The surface covered by this antibody Fv was made largely of loops, bordered by short stretches of strand and helix. It belonged to a SUKH superfamily protein from Cytophagales, and it offered exposed nonpolar side chains, accessible backbone groups, several acidic residues and a small basic patch.

Target sequence: MDKTWLEPWGVVSESQKAAIKNQLQAEITLYHPLFEEQLEPIGRSFASDDVLFLREGGKLAVVHLTWSGPGDDEYPLTEFFSTWSEFASKKMALDNLSY

Starting Fv: VH: EVKLVESGGGLVQPGGSLRLACATSGFTFSDKSMSWVRQPPGKALEWLGFILGEDKGGTTEYSASVKGRFTISRDNSQSSLYLQMNTLRAEDSATYYCAREVPSYDKAIYYWGQGTLVTVSA VL: DIVMTQSPSSLAVSAGEKVTMNCKSSQSLLRSTYGINSLAWYQQKPGQSPKLLIYWASTRASGVPDRFTGSGSGTDFALTISSVQAEDLAVYYCKQYKNLWTFGGGTKLEIK

The predicted pose of the binder on its target:
């Protein structure tokens, strides 16, 4: 990725992508706002279970994976961002300040 | 272009059975959820049930009105959705639609077929 | 099961008039974590399949004219057409999708 990362955020390694995608699909149910979206993991926090996913159209979502079974209409907790700049300023920078 | 085409409707006697099909094209069918909806002539729409994609084990759910009598299935190799209707009654007379609807956070996917008519009459 | 009740069952107005029709659910449709309501509005013109107008209670589907506005939260929802056009002759359905799916009974709109 050509993006600038601030700790604890960094790029998702290729070796981790399949496990993350499989776990996301295990947790997303038909009632969840991400149901049947095409999602690519591009970043993760090394201080939590938060994963940054690329959505259609350059939109983003941070998903707090539970690493357990199926969720519901609330879980896995998800934060939505329209652009990289919004994620960087509203999530990554704040996480960095408290790291 | 996404297309959904229902078929298999017709006249059937009470207590009989009928199998409806929905041929799909224009999208990758195997991992997509699908629904059946019916509408009796001049009456409201009624959702009947859904089936999830193979990535969710092909799980089905049904409305109380048809549970135990109707079965939704899919054949991913033919990109087709089915509704098996057993123990048919006069009140099952309706136009039957297949539908694909997915409301994500900030967009919606929705497609409906044109419907196939089922008439249950002695 | 979540029961959906629409009112009125029918109404007739002149072109250019404002109309509001209502949809009430037996349970809250609010997903408070995300601030969205699992409620959609459909338009069904005579002889046609239903067409999605509004999802998440207030978001217009692609290509839906600005005169269609969805509002409400929790259990009480409304569809407003700010200036009715002749082509708006249809039955309008609400549908909940919080737990399975349930349609309301419909509101028939006629243009005088």

All structures and outcomes described here were computed, and none was tested experimentally. Residues are numbered sequentially along each chain, without an antibody numbering scheme.

At the start, the heavy chain covered target Leu30, Phe35 and Glu36 and reached the charged residues around target Arg55. Light-chain CDR-L1 lay across target Pro33 and the stretch from Asp73 to Phe80. Each candidate was built on the baseline, the best design up to that point, and compared with it.

## Candidate 1: heavy-chain Asp31 and Asp106

Heavy-chain p.Asp31Ser + p.Asp106Glu was predicted to be a strongly affinity-reducing change and was discarded. Position 31, in CDR-H1, only grazed target Glu36 with either residue. In CDR-H3, Asp106 had formed salt bridges with target Arg55 and Lys59, despite the like charge of nearby target Glu37, whereas Glu106 held no steady contact.

Heavy-chain Val102 also lost its packing against target Phe35 and Glu36, and heavy-chain Ser104 its hydrogen bond to target Glu37. New packing elsewhere did not compensate. The extra methylene of glutamate may have unsettled the loop, although the swaps were not separated.

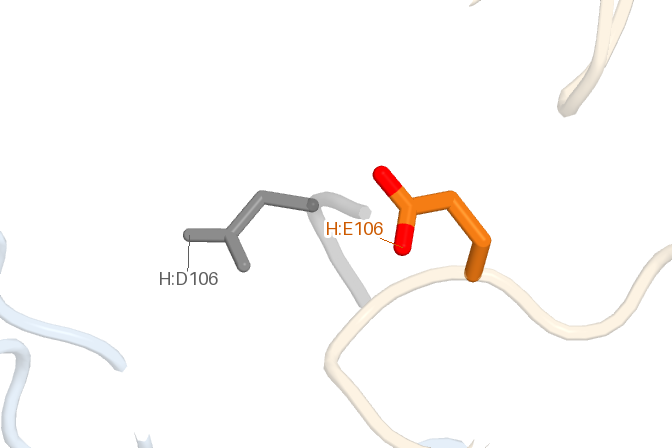
Heavy-chain p.Asp106Glu is shown with the old binder laid onto the new pose, the old side chain gray and the new one orange, while target residues, blue in close-ups, are too distant to appear. Only one of the repeated predictions is pictured each time, with dashes for its possible hydrogen bonds; a bond that most other predictions lack is treated as absent in the text.

## Candidate 2: heavy-chain Asp55

Heavy-chain p.Asp55Asn left predicted binding flat against the baseline and was not kept. Acid and amide alike only brushed target Gln25, suggesting that this CDR-H2 charge mattered little. A salt bridge appeared between light-chain Arg31 and target Asp73 without evident benefit.

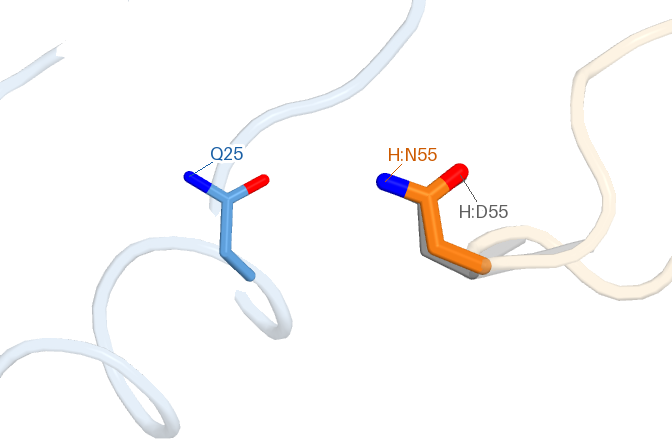
Heavy-chain p.Asp55Asn is shown with target Gln25.

## Candidate 3: heavy-chain Asp31

Heavy-chain p.Asp31Leu was expected to leave binding on par with the baseline, so Asp31 stayed. Leucine, like aspartate, scarcely reached target Glu36. Tolerance of so different a side chain pointed to heavy-chain Glu106 as the likelier cause of the first candidate's loss.

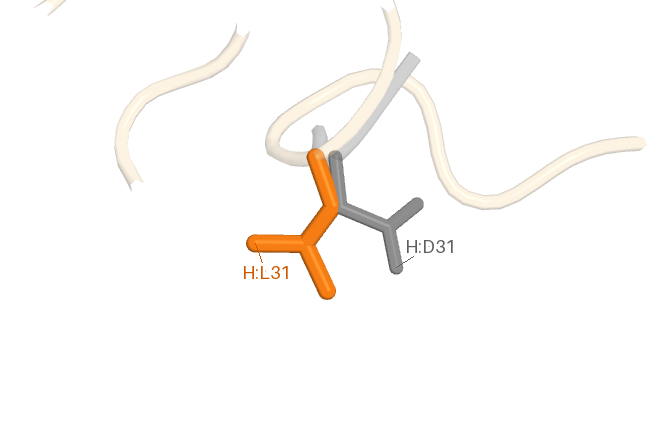
Heavy-chain p.Asp31Leu is shown with no target residue near enough to draw.

## Candidate 4: heavy-chain Ser33

The heavy-chain p.Ser33Asp variant was modelled as a far weaker binder than the baseline and was dropped. Ser33, in CDR-H1, had rested against target Phe35 and hydrogen-bonded to target Glu36 through both backbone and hydroxyl. The variant could not be placed reliably, so its contacts were unknown. A carboxylate here would plausibly repel the glutamate that serine had engaged.

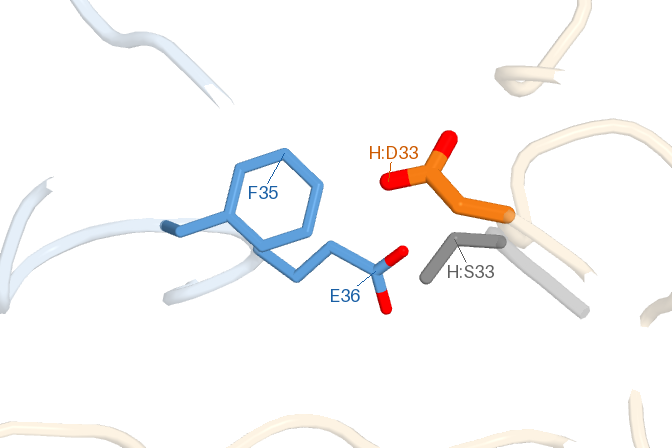
Heavy-chain p.Ser33Asp is shown with target Phe35 and Glu36.

## Candidate 5: heavy-chain Lys56

Heavy-chain p.Lys56Arg was computed to be affinity-neutral and was not adopted. In CDR-H2, both residues hydrogen-bonded to the backbone of target Gln25 and Ile28. Arginine added packing against target Gln25 and Phe35, and further contacts appeared elsewhere, but either long, cationic donor apparently sufficed.

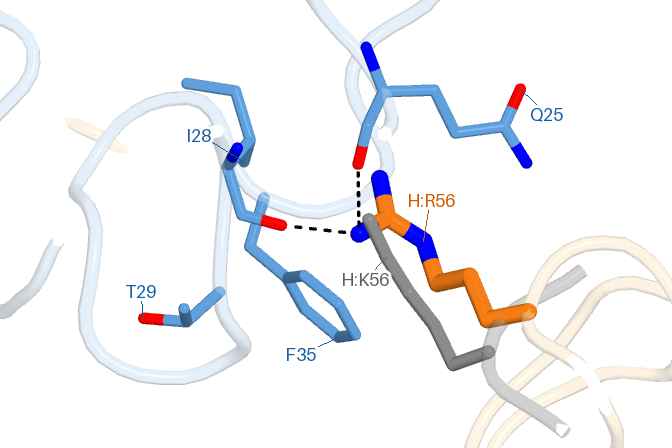
Heavy-chain p.Lys56Arg is shown with target Gln25, Ile28, Thr29 and Phe35.

## Candidate 6: heavy-chain Pro103

With heavy-chain p.Pro103Phe, predicted binding went up, and the candidate became the baseline. Neither residue at this CDR-H3 position touched the target steadily, so the contacts did not explain the gain. Removing proline's backbone constraint may have helped the loop seat its neighbouring residues.

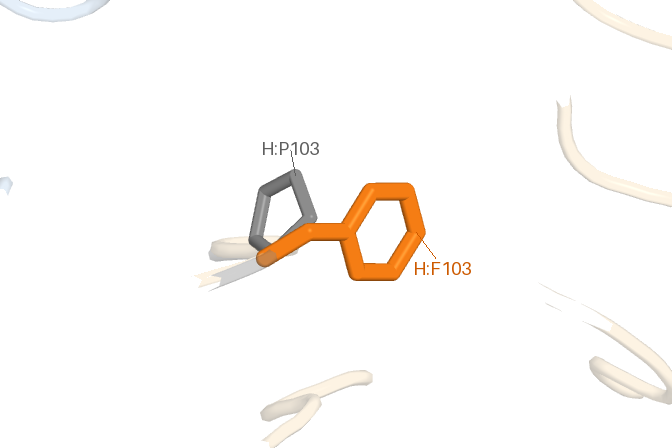
Heavy-chain p.Pro103Phe is shown with no target residue within drawing range.

## Candidate 7: light-chain Thr33 and Trp101

In predicted binding, light-chain p.Thr33His + p.Trp101Phe made the Fv superior to the baseline, and both swaps were carried forward. In CDR-L1, Thr33 had simply leaned on target Glu74. His33 bonded to that residue through its own backbone, lay against target Leu77 and hydrogen-bonded to the backbone of target Thr78, suiting a ring that can both pack and bond. In CDR-L3, Trp101 had no steady contact in the baseline, and Phe101 just reached target Leu30.

Light-chain Ser32 and Tyr34 gained hydrogen bonds to target Glu74 and His32, respectively, and light-chain Lys98 formed a salt bridge with target Asp73. The richer network offered a plausible explanation, but neither swap could be credited alone.

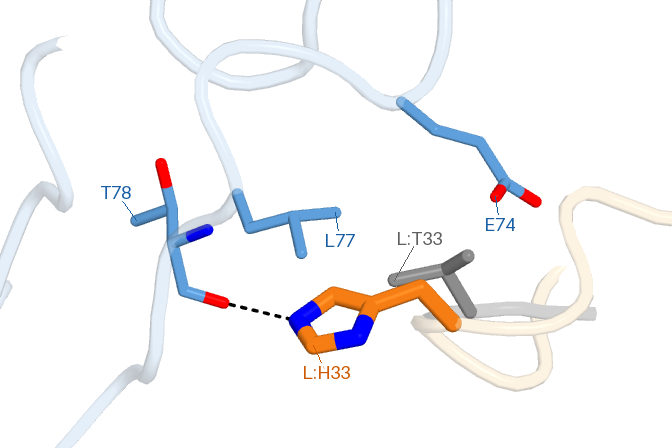
Light-chain p.Thr33His is shown with target Glu74, Leu77 and Thr78.

## Candidate 8: heavy-chain Ile109 and Tyr110

The heavy-chain p.Ile109Val + p.Tyr110Pro variant was predicted to be a much weaker binder than the baseline and was rejected. Neither original residue had a stable target contact, and the variant yielded no trustworthy pose. The damage was probably indirect, perhaps from lost internal packing or from proline distorting the base of CDR-H3.

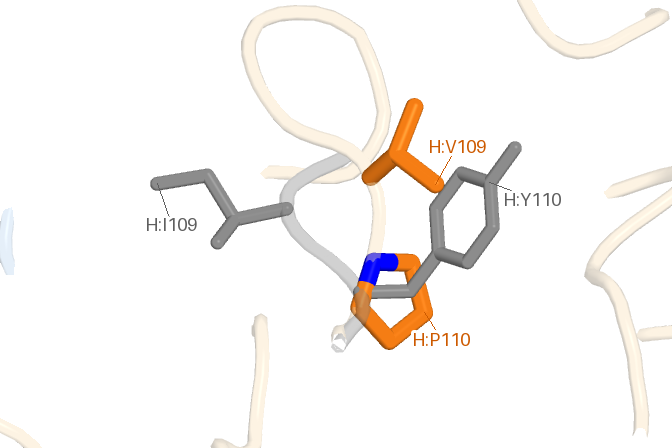
Heavy-chain p.Ile109Val + p.Tyr110Pro is shown laid onto the earlier design's pose, with no target residue close enough to draw.

## Candidate 9: heavy-chain Val102 and light-chain Tyr34

Heavy-chain p.Val102Lys + light-chain p.Tyr34Asn was modelled as sharply affinity-reducing, and the baseline stood. In CDR-H3, Val102 had touched target Phe35 and Glu36, while lysine kept only Glu36. In CDR-L1, Tyr34 had nestled among target Pro33, Glu74, Thr78 and Phe80, hydrogen-bonding to target His32 and to the target backbone at Glu74, Pro76 and Thr78.

The shorter asparagine merely skimmed target Thr78 and Phe80, and heavy-chain Tyr105 lost its packing against target Pro33. Both swaps removed contacts, so either could have contributed.

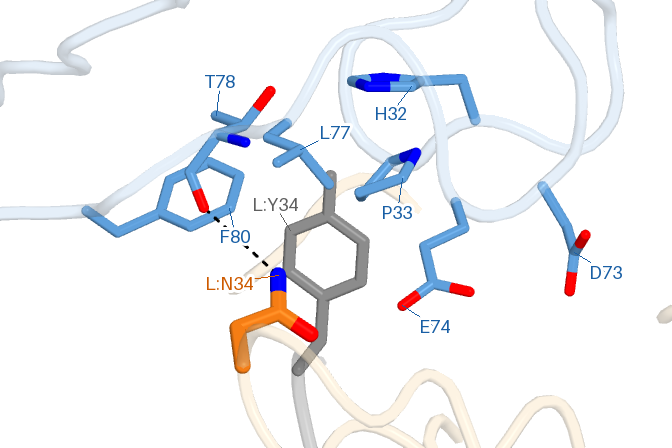
Light-chain p.Tyr34Asn is shown with target His32, Pro33, Asp73, Glu74, Leu77, Thr78 and Phe80.

## Candidate 10: heavy-chain Asp31

Heavy-chain p.Asp31Pro kept computed binding level with the baseline and was set aside. Contact with target Glu36 remained marginal, and this part of CDR-H1 seemed to accept even a constrained backbone.

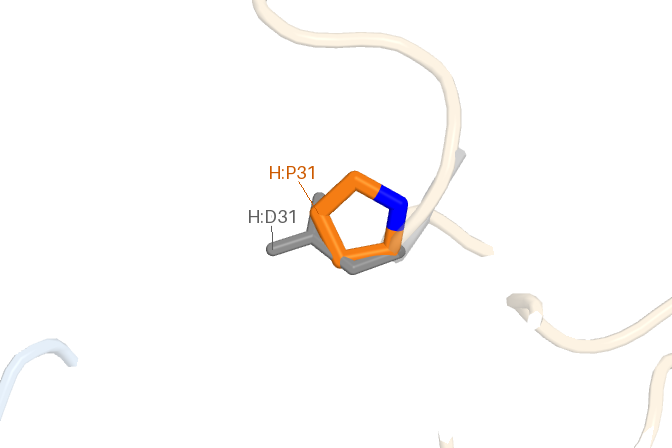
Heavy-chain p.Asp31Pro is shown with no target residue near enough to draw.

## Candidate 11: light-chain His33

Light-chain p.His33Arg was expected to make binding inferior to the baseline, so histidine stayed. Arginine lay against target Glu74 and Leu77 but lacked histidine's hydrogen bonds to target Glu74 and Thr78. The bonds from light-chain Ser32 to target Glu74 and from light-chain Tyr34 to target His32 also vanished. Even beside an acidic residue, hydrogen-bond geometry appeared to matter more than positive charge.

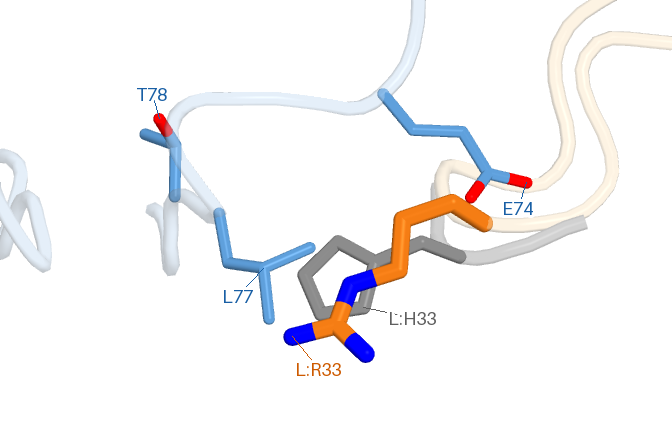
Light-chain p.His33Arg is shown with target Glu74, Leu77 and Thr78.

## Candidate 12: heavy-chain Phe50 and light-chain Tyr34

The heavy-chain p.Phe50Leu + light-chain p.Tyr34Thr variant was computed to be a weaker binder than the baseline and was not kept. In CDR-H2, leucine preserved phenylalanine's contact with target Leu30. Threonine gave up tyrosine's hydrogen bonds and hardly reached target Thr78 and Phe80, and heavy-chain Tyr105 again stopped packing against target Pro33. The missing tyrosine was the more visible loss, although its effect was not isolated.

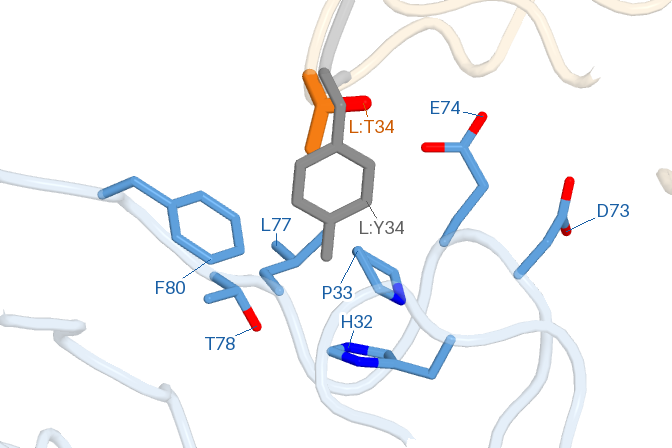
Light-chain p.Tyr34Thr is shown with target His32, Pro33, Asp73, Glu74, Leu77, Thr78 and Phe80.

## Candidate 13: heavy-chain Tyr105

Heavy-chain p.Tyr105Trp was predicted to be affinity-neutral, and tyrosine was retained. Both CDR-H3 residues made a backbone-to-backbone hydrogen bond with target Pro33 and rested on target Pro33 and Phe80. The larger indole also reached target Arg55, but the smaller ring seemingly covered the useful surface already.

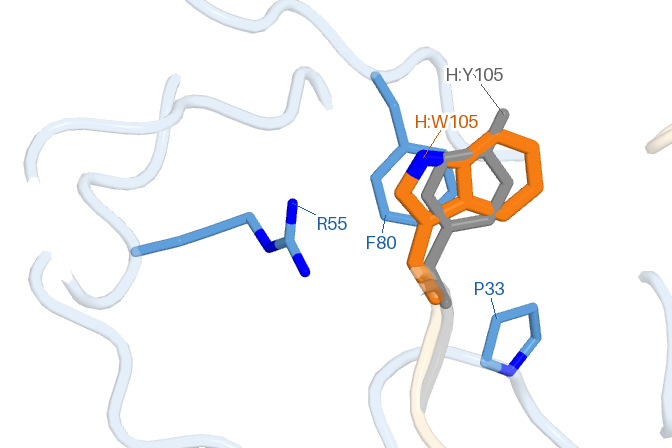
Heavy-chain p.Tyr105Trp is shown with target Pro33, Arg55 and Phe80.

## Candidate 14: light-chain Ser32

With light-chain p.Ser32Pro, modelled binding stayed flat and the baseline was unchanged. Serine's backbone had hydrogen-bonded to target Glu74, whereas proline, which has no amide hydrogen, made only glancing contact. Either that bond was worth little or a stiffer CDR-L1 offset its loss.

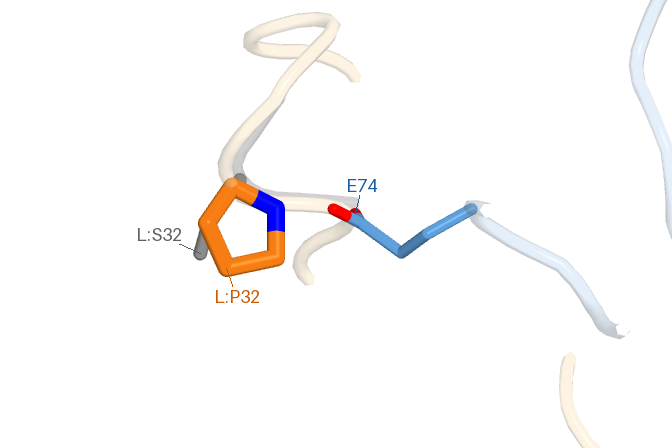
Light-chain p.Ser32Pro is shown with target Glu74.

## Candidate 15: heavy-chain Tyr105 and light-chain Tyr34

In predicted binding, heavy-chain p.Tyr105Arg + light-chain p.Tyr34Phe was inferior to the baseline and was discarded. Arg105 kept the backbone bond to target Pro33 and the contact with target Phe80, but no longer packed against the proline. Phe34 preserved tyrosine's packing and lay against target His32, yet without a hydroxyl it made none of the former hydrogen bonds. The cost could have come from the lost ring, the lost hydroxyl or both.

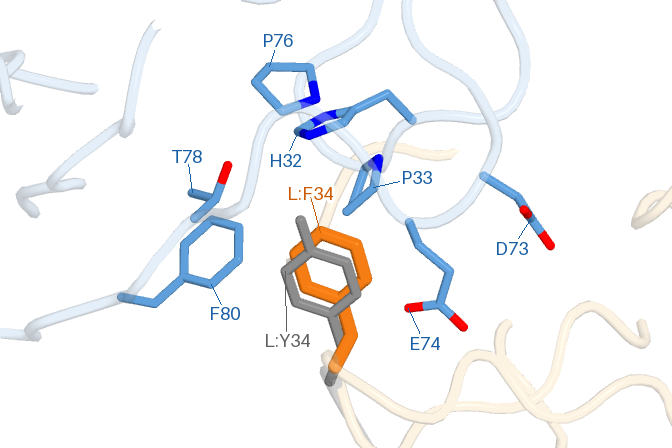
Light-chain p.Tyr34Phe is shown with target His32, Pro33, Asp73, Glu74, Pro76, Thr78 and Phe80.

## Candidate 16: light-chain Arg31

The light-chain p.Arg31Leu variant was modelled as a stronger binder than the baseline and replaced it. In CDR-L1, arginine had hydrogen-bonded to the backbone of target Tyr31 and rested against target Asp73. Leucine surrendered the bond, kept the Asp73 contact and added packing against target Pro33.

Light-chain Trp56 also met that proline, and light-chain Ser32 gained a side-chain hydrogen bond to target Glu74. A compact nonpolar residue probably suited the proline ring better and let its neighbours settle closer.

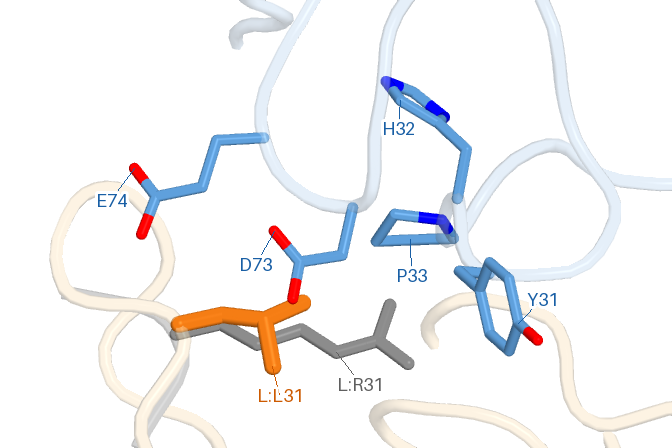
Light-chain p.Arg31Leu is shown with target Tyr31, His32, Pro33, Asp73 and Glu74.

## Candidate 17: heavy-chain Asp31

Heavy-chain p.Asp31Tyr was computed to be an affinity-neutral change and was not adopted. Even this large ring only brushed target Glu36, as aspartate had, consistent with a position at the fringe of the interface.

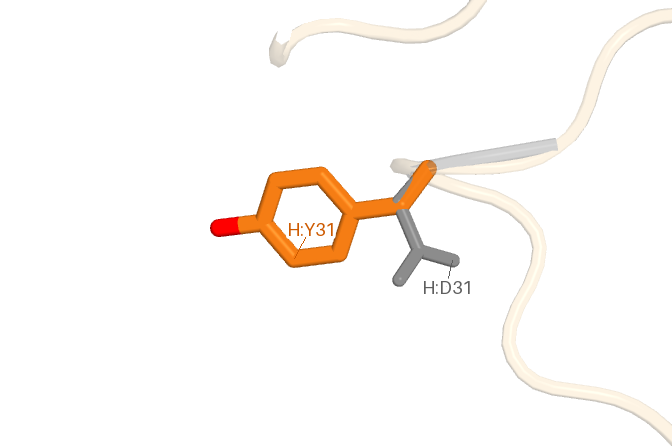
Heavy-chain p.Asp31Tyr is shown with no target residue within drawing range.

## The resulting design and the target's preferences

The best design combined heavy-chain p.Pro103Phe with light-chain p.Arg31Leu + p.Thr33His + p.Trp101Phe. It was predicted to bind far better than the starting Fv, and its interface was modelled with confidence.

Final Fv: VH: EVKLVESGGGLVQPGGSLRLACATSGFTFSDKSMSWVRQPPGKALEWLGFILGEDKGGTTEYSASVKGRFTISRDNSQSSLYLQMNTLRAEDSATYYCAREVFSYDKAIYYWGQGTLVTVSA VL: DIVMTQSPSSLAVSAGEKVTMNCKSSQSLLLSHYGINSLAWYQQKPGQSPKLLIYWASTRASGVPDRFTGSGSGTDFALTISSVQAEDLAVYYCKQYKNLFTFGGGTKLEIK

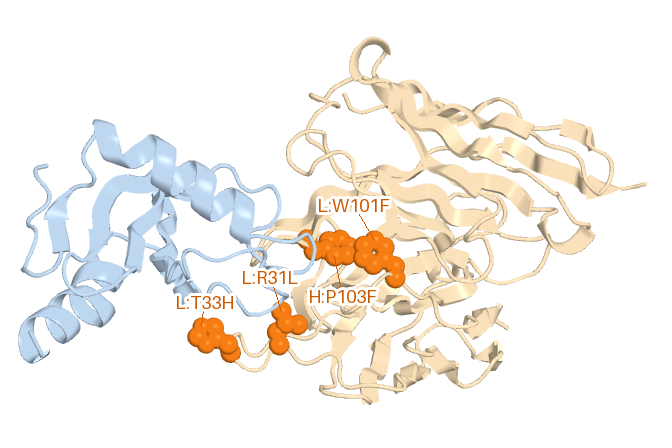
The whole final complex is shown with the target pale blue, the binder pale orange and the side chains that differ from the start as orange spheres.

On the heavy chain, the predictions favored a small hydrogen-bond donor at position 33 and valine at 102 against target Phe35 and Glu36, with heavy-chain Arg100 pairing with that glutamate. They also favored the short acid Asp106 facing target Arg55 and Lys59, and phenylalanine over proline at 103. Either lysine or arginine served at 56, and either tyrosine or tryptophan at 105, while nonpolar residues at 50 and 52 covered target Leu30.

On the light chain, the predictions favored leucine at 31 against target Pro33, histidine at 33 along the target's Glu74 to Thr78 stretch, and tyrosine at 34, supplying both ring and hydroxyl. Light-chain Phe101 accompanied a gain but was never assessed alone. The evidence for light-chain Tyr34 and heavy-chain Val102 and Asp106 likewise came from paired swaps.

Single swaps at heavy-chain 31 and 55 and light-chain 32 made little predicted difference. The predictions argued against an acid at heavy-chain 33, a longer acid at heavy-chain 106, valine and proline together at heavy-chain 109 and 110, arginine at light-chain 33, and giving up light-chain Tyr34.